# Side-chain replacements in an antibody against the kinase BtrW

A phenylalanine stood out from a helix of the bacterial serine/threonine-protein kinase BtrW, forming a hydrophobic patch with a second phenylalanine and nearby methionines. An antibody Fv was modelled against this site and altered in rounds. Every structure and outcome here was computed, with no binding measurement behind it.

BtrW sequence: MIMKKMPARVESLHELLTFIRAEAKKRGFSESALNRIELVAEEALVNVFVHGYAKGQGQVEVRCLVADDPSLTIEIHDTGVAFDPLSLADPDVQSDLTKRKIGGMGVFFIRKMTDRVAYRREGNSNILAMTFLNR

Starting Fv: VH: EVQLVQSGAEVKKPGASVKVSCKASGYTDTSYFVHWVRQAPGQGLEWIGGIIPKIGETFYRRKFQGRVTMTADTSTSTVYMELSSLRSEDTAVYYCARQKISRSPKSYWGQGTLVTVSS VL: DVQVTQSPSSLSASVGDRVTITCRSSESLDYIGGYSSLSWYLHKPGKAPQLLIYEASTRASGVPDRFSGSGSGTDFTLTISSLQPEDFATYYCQQTRDVLLTFGQGTKVEIK

Predicted starting complex, target first:
């Protein structure tokens, strides 16, 4: 596991995305996959910058988790107000096709572009975990 | 500081295709979504579809699915919209627009391209 | 698809008048975090559309203070507090909750 912690504001975005892209590149993701990972990570980070803290005060930590399989999990940790950007407690979204979940374009792209996504709250920390398979 | 410049007006016959270009100048280090909106004479604004140039992902209004293709050339900062099987009802001014995917206090629009479909 | 419907389709007003335009959505546009995914545009013939309001109530950069947006859920309002001669235009609401964006049918504002 490797991590980077920075102020939760827009000025940190480029450095955090560079960190994420570099870690994904080390794991052999193609340029197309790197662009996709970076897009999704940007959306998730901006949500923290805008929704997680009043007036952009606080910290964000990005953790890159590597398993033995060809995958990368990116966790975004913040200690802001409780906020599930996906409205998901369980990835079984297909079972409720009669109701439309509320979400912006960014939430749509996170769901569409990641292979596995989960949200959890641990103590005062929000944790968004996004897993990308290298296939 | 971003400018969007579209290709010039076109006159087409029914059944033909048209390809409109939208070139961006200026730089941004954020992700963006480019989308197309048209206005036929006497009608309101109609959203056609969009593309995320960074990844090539496209989204089309069902009405246009099967007739529209959007592509991007990131080396020239240019997005294209091709509409096929043209009908007289497709006569309109076509606009490209660019915005950030997340939240955007800014919206950039091209100058519009008049496409006329007549026999 | 999420439909949005504007009222009225047209109106006439004098310079200085307060103008109110409503937009109703077929589904809630509320977004997690207390935001609403609705934008307002101004469009004049021969010009590109101009963004006025995004997220129901946030004024876009460079837009005068006389323009304000309000509402949540399915009901939204654009208010022009003191109509100016340059505000003669057609106004559109747009849902931005889904990537498949939808415009309202428009409201034409004419100056008496």

Numbering runs sequentially along each chain, not by an antibody scheme. Antibody residues carry VH or VL; all others are BtrW's.

Initially, F109 touched VH I52, VH F59, VH I101 and VL V99, while M105 lay against VH F33. Salt bridges joined VH K54 to E38 and VH E57 to K112.

## Round 1: VH S102G and VL E27D

With VH S102G and VL E27D, computed binding went down. The CDR-H3 serine had rested against V46, whereas VL E27 had no stable partner. Glycine may have loosened the loop, but the variant could not be placed reliably and neither replacement was tested alone. Both were dropped.

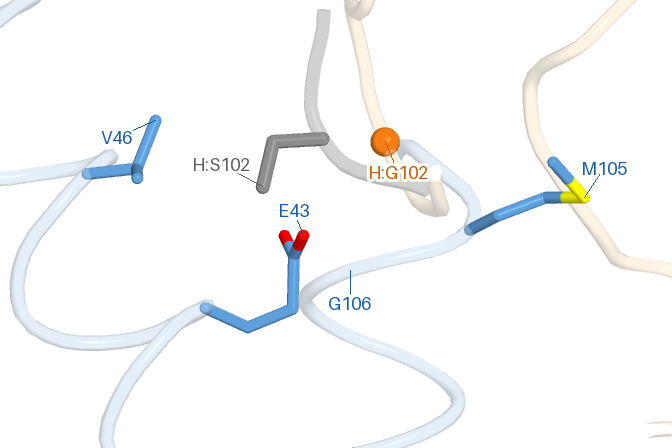
VH S102G near E43, V46 and M105, with the old side chain gray, the new orange and target residues blue. Each close-up shows one of several predicted models, with close polar atoms joined by dashes; the description keeps to bonds found in a majority of the models.

## Round 2: VH F59D

VH F59D sent computed binding sharply down. The CDR-H2 phenylalanine had covered F108 and F109, and the variant yielded no trustworthy arrangement. A short, charged aspartate was probably a poor partner for these nonpolar rings. The starting Fv remained the best design so far.

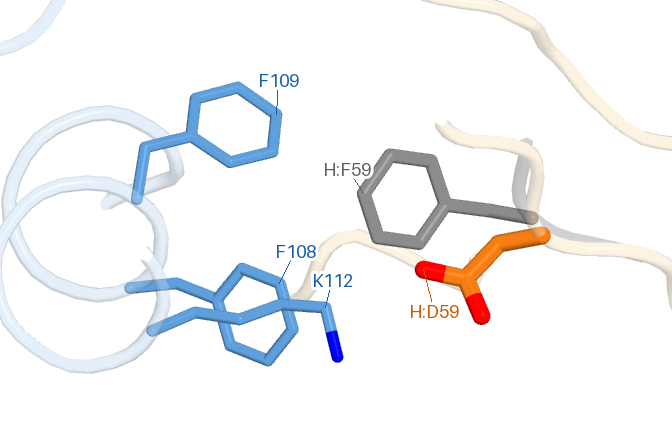
VH F59D beside F108, F109 and K112, with the variant laid onto the earlier pose.

## Round 3: VL V99P

After VL V99P, computed binding went up. Valine in CDR-L3 had touched F108 and F109; proline kept both and added M105. Its compact ring may have fitted the patch while stiffening the loop. VH K54 also reached L39, and VH I101 reached M105. The proline was carried forward.

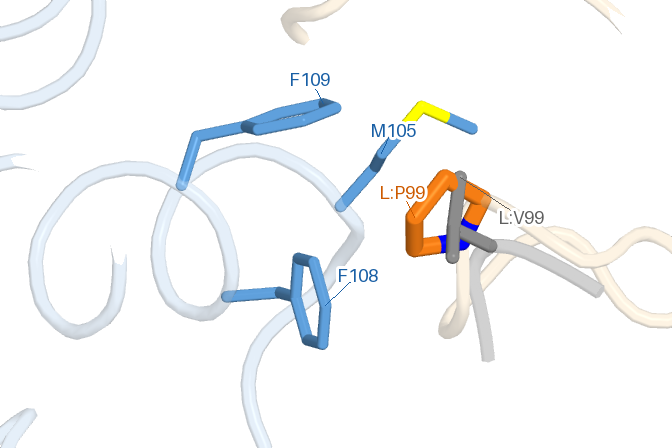
VL V99P with M105, F108 and F109.

## Round 4: VH D29K and VH F59Y

Together, VH D29K and VH F59Y moved computed binding up. The CDR-H1 aspartate had lacked a steady contact, but lysine lay against V10 and formed a salt bridge with E11. VH F59 had by then touched only F109; tyrosine met F108 too and hydrogen-bonded to K112, suiting an aromatic patch with a polar rim. Either replacement could have supplied the gain, and both were kept.

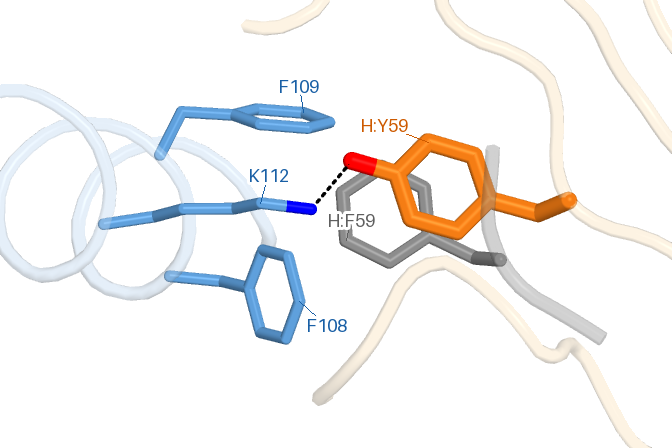
VH F59Y beside F108, F109 and K112.

## Round 5: VH I52V and VL Y31F

When VH I52V was paired with VL Y31F, computed binding went up. Valine, one carbon smaller, preserved the CDR-H2 contacts with L39 and F109. In CDR-L1, the ring lost its hydroxyl and traded G103 and V107 for L88 and G104. Nearby, VL I32 gained Q94 and VL Y35 gained K101, suggesting that the loop had resettled. This became the best design so far.

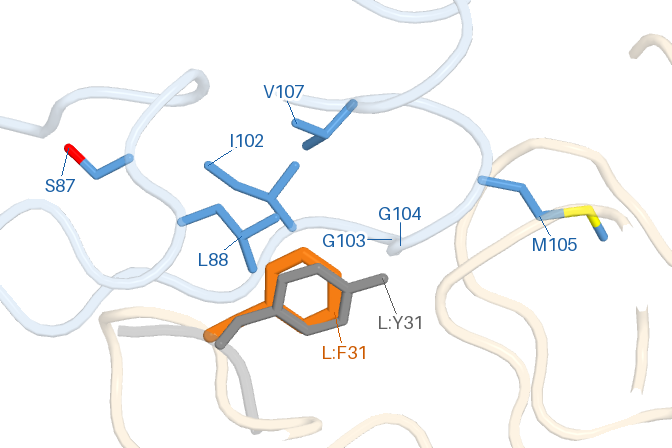
VL Y31F among L88, G103, G104 and V107.

## Round 6: VH F33G and VL F31L

VH F33G with VL F31L drove computed binding far down, and both were discarded. Glycine gave up the CDR-H1 contact with M105. The VL ring had leaned on L88 and G104, whereas leucine only grazed K101 through G104. Lost hydrophobic packing at either position could have been responsible.

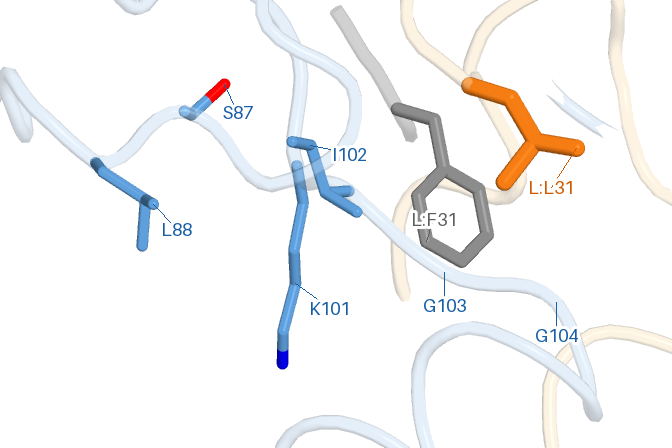
VL F31L near L88 and the stretch from K101 to G104.

## Round 7: VH K29F

Following VH K29F, computed binding went down. Lysine had touched V10, but phenylalanine found no lasting partner. The Fv shifted, and VH R103 lost its hydrogen bond to the K101 backbone. A rigid ring apparently suited this edge less than a flexible, charged chain, so lysine stayed.

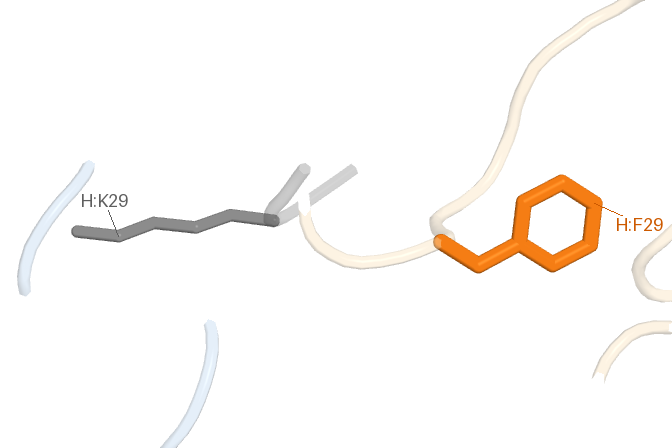
VH K29F with the old binder laid onto the new pose and no target residue close enough to draw.

## Round 8: VH V52I

The reversal VH V52I brought computed binding down. Both side chains touched L39 and F109, so their own contacts did not explain the difference. The extra carbon may have acted indirectly, since VH R103 lost its bond to K101 and VL I32 left Q94. This isolated a benefit of valine, which was retained, without settling the contribution of VL Y31F.

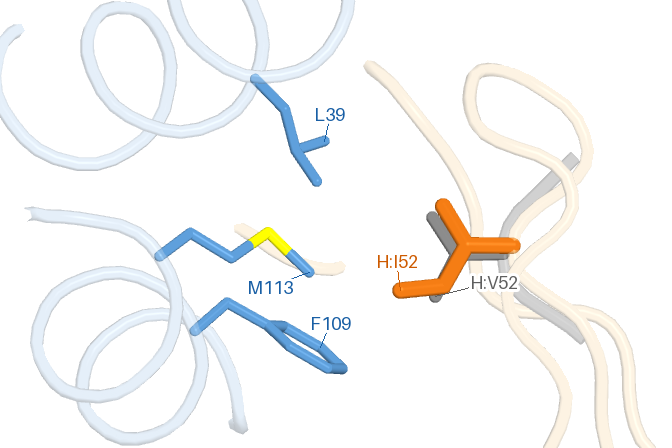
VH V52I with L39, F109 and M113.

## Round 9: VH K29I

With VH K29I, computed binding went down. Like phenylalanine, isoleucine lost V10, and the bond from VH R103 to K101 disappeared. Lysine again stayed. Its reach or its charge near E11 may have mattered, although that salt bridge was no longer a steady feature of the best design so far.

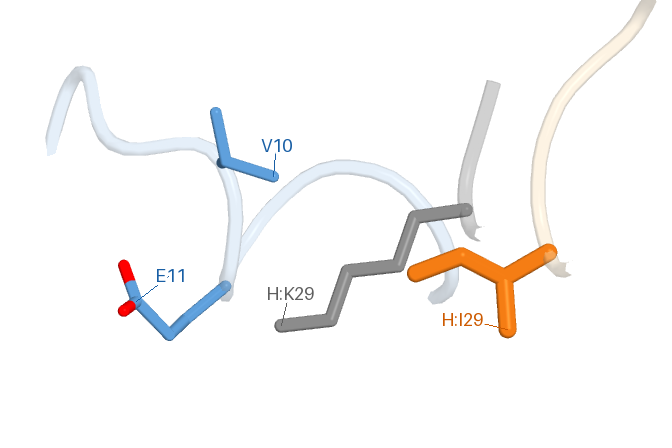
VH K29I near V10 and E11.

## Round 10: VH T30I, VH Y59L and VL S37A

Combining VH T30I, VH Y59L and VL S37A took computed binding steeply down. VH I30 settled against L13, which threonine had only brushed, and VL A37 lost serine's faint contact with G104. Leucine kept F108 but surrendered F109 and the K112 hydrogen bond as the Fv moved. Losing the aromatic ring was a plausible but unisolated cause. None was kept.

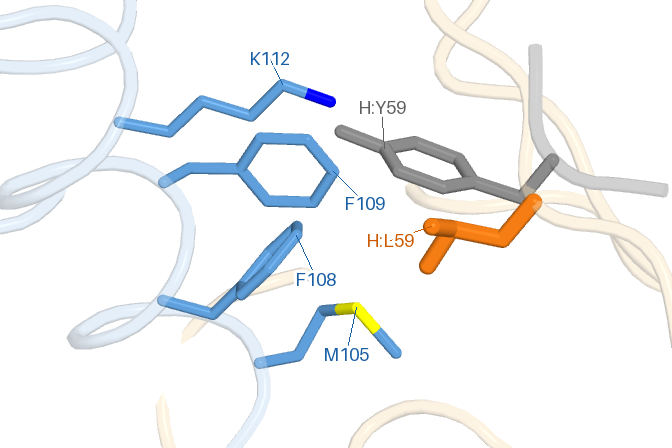
VH Y59L with M105, F108, F109 and K112.

## Round 11: VH F33I, VL I32G and VL T96S

After VH F33I, VL I32G and VL T96S, computed binding went up. VH I33 held M105, as phenylalanine had, and added F109. VL G32 gave up S87 and Q94 and merely skimmed A89 and K101, while VL S96, like threonine, hardly met the target. Elsewhere, VL F31 gained K101, VL Y35 moved from K101 to K99, and VL D98 gained F108. Better central packing or a more pliable CDR-L1 might explain the result. All three were carried forward.

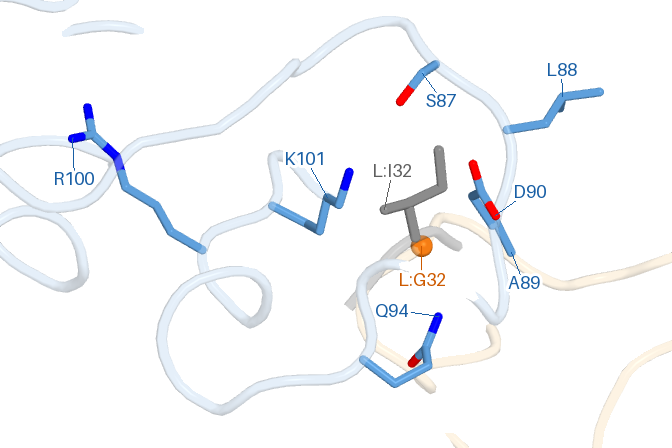
VL I32G near S87, A89, Q94 and K101.

## Round 12: VH I101V, VL D30G and VL G32Y

VH I101V, VL D30G and VL G32Y together brought computed binding down and were set aside. Valine preserved the contacts with L39 and F109, while VL G30 lost A89. Unlike the glycine it replaced, tyrosine hydrogen-bonded to N47 and met H51, F83, P85 and V107. However, the Fv shifted and VH R103 let go of K101 and G103, so the new contacts may have come at the expense of established ones.

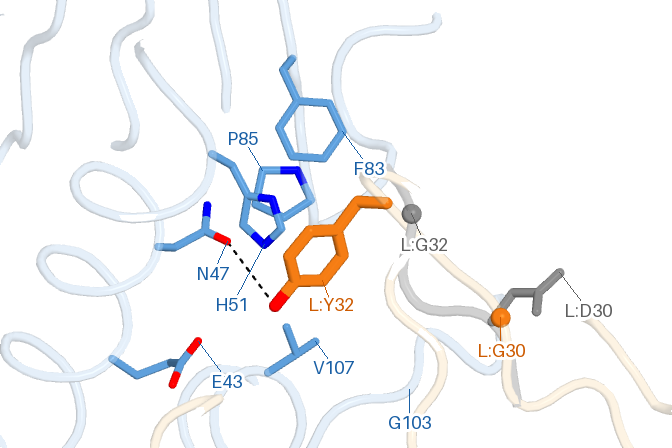
VL G32Y and VL D30G with N47, H51, F83 and P85, the old binder laid onto the new pose.

## Round 13: VL G33W and VL D98Y

With VL G33W and VL D98Y, computed binding went down. Tryptophan reached H51 and F83, where glycine had made only glancing contacts around K99. Tyrosine kept aspartate's partner F108 and added G104 and M105. The added bulk probably displaced the Fv, which lost hydrogen bonds to K112, E43 and K101. Neither was adopted.

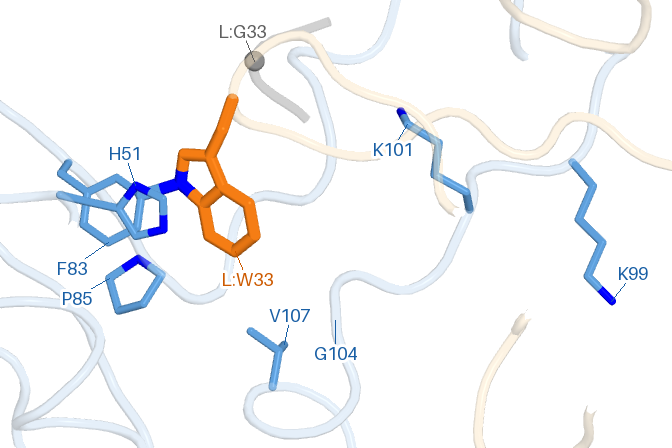
VL G33W among H51, F83, K99 and K101.

## Round 14: VH Y59R, VL F31Y and VL G33W

The combination of VH Y59R, VL F31Y and VL G33W pushed computed binding far down and was rejected. Arginine retained F108 but lost F109 and the bond to K112, whose positive charge may have repelled it. VL Y31 exchanged K101 for G104, and tryptophan again reached H51 and F83 in a shifted complex. Their separate effects remained unresolved.

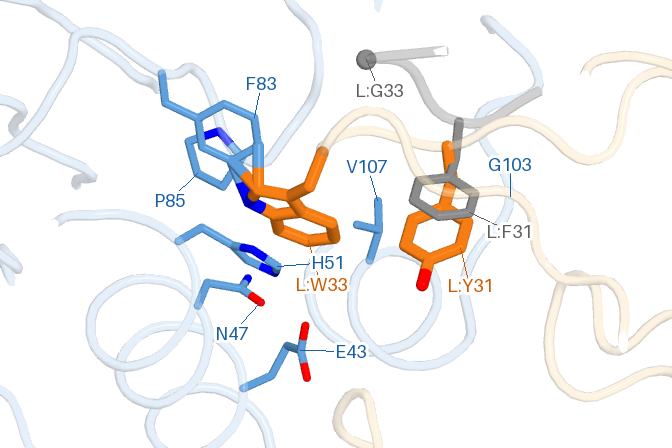
VL F31Y and VL G33W with N47, H51, F83 and G103.

## Round 15: VL P99F

On its own, VL P99F sent computed binding a long way down. Phenylalanine touched M105, F108 and F109, just as proline had, but VH Y59 lost its bond to K112, and CDR-L1 lost contacts with K99 and K101. Proline stayed; its small size or backbone constraint probably mattered beyond hydrophobicity alone.

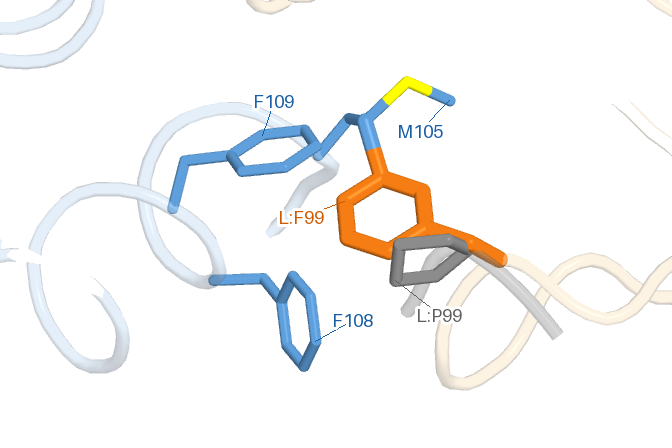
VL P99F against M105, F108 and F109.

## Round 16: VH S102H

VH S102H left computed binding essentially unchanged. Serine had touched V46 and made a backbone hydrogen bond to E43. Histidine also bonded to E43, kept V46 and added N47. The position seemed to tolerate a larger polar residue without profiting from it, and serine was retained.

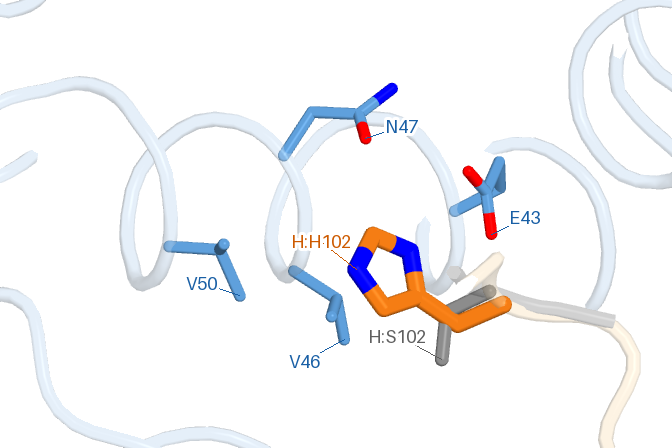
VH S102H beside E43, V46, N47 and V50.

## Round 17: VH I101T and VL P99E

When VH I101T accompanied VL P99E, computed binding went sharply down. In a shifted complex, threonine kept F109 and hydrogen-bonded to E43 and, backbone to backbone, G106, but lost L39. Glutamate held only F108, abandoning proline's M105 and F109. Polar groups were probably costly on this hydrophobic surface, though neither replacement was isolated. Both were dropped.

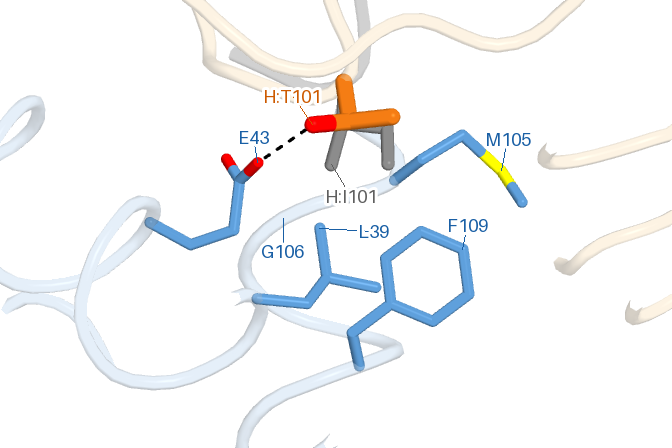
VH I101T with L39, E43, G106 and F109.

## The resulting design

The round 11 design was the best overall, with computed binding far above the start. It carried VH D29K, VH F33I, VH I52V, VH F59Y, VL Y31F, VL I32G, VL T96S and VL V99P.

Final Fv: VH: EVQLVQSGAEVKKPGASVKVSCKASGYTKTSYIVHWVRQAPGQGLEWIGGIVPKIGETYYRRKFQGRVTMTADTSTSTVYMELSSLRSEDTAVYYCARQKISRSPKSYWGQGTLVTVSS VL: DVQVTQSPSSLSASVGDRVTITCRSSESLDFGGGYSSLSWYLHKPGKAPQLLIYEASTRASGVPDRFSGSGSGTDFTLTISSLQPEDFATYYCQQSRDPLLTFGQGTKVEIK

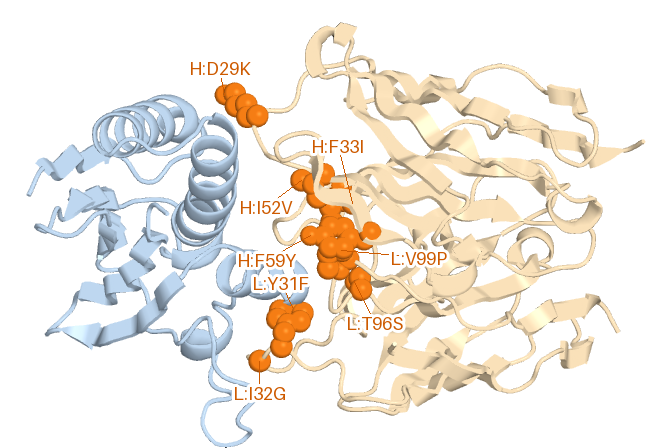
The final complex, with BtrW pale blue, the Fv pale orange and side chains that differ from the start as orange spheres.

## What the predictions favored against BtrW

The predictions favored closely fitted nonpolar side chains around L39, M105, F108 and F109. Single replacements supported proline at VL 99 and valine over isoleucine at VH 52. An aromatic ring fared best at VH 59, where tyrosine also bonded to K112. Isoleucines at VH 33 and VH 101, judged only in combinations, and the unvaried VH I55 completed this core.

Around it, the favored design had lysine at VH 29, phenylalanine at VL 31 and glycines at VL 32 and VL 33, while VH 102 accepted serine or histidine. Its polar anchors, never themselves replaced, linked VH S31 to E42, VH K54 to E38, VH E57 to K112 and VH R103 to the K101 backbone.

The predictions argued against charge on the hydrophobic patch, hydrophobic replacements at VH 29 and a bulky ring at VL 99. With less certainty, they disfavored stripping the side chain from VH 33 or putting large aromatics at VL 32 or VL 33, where new contacts came with a displaced Fv and lost hydrogen bonds.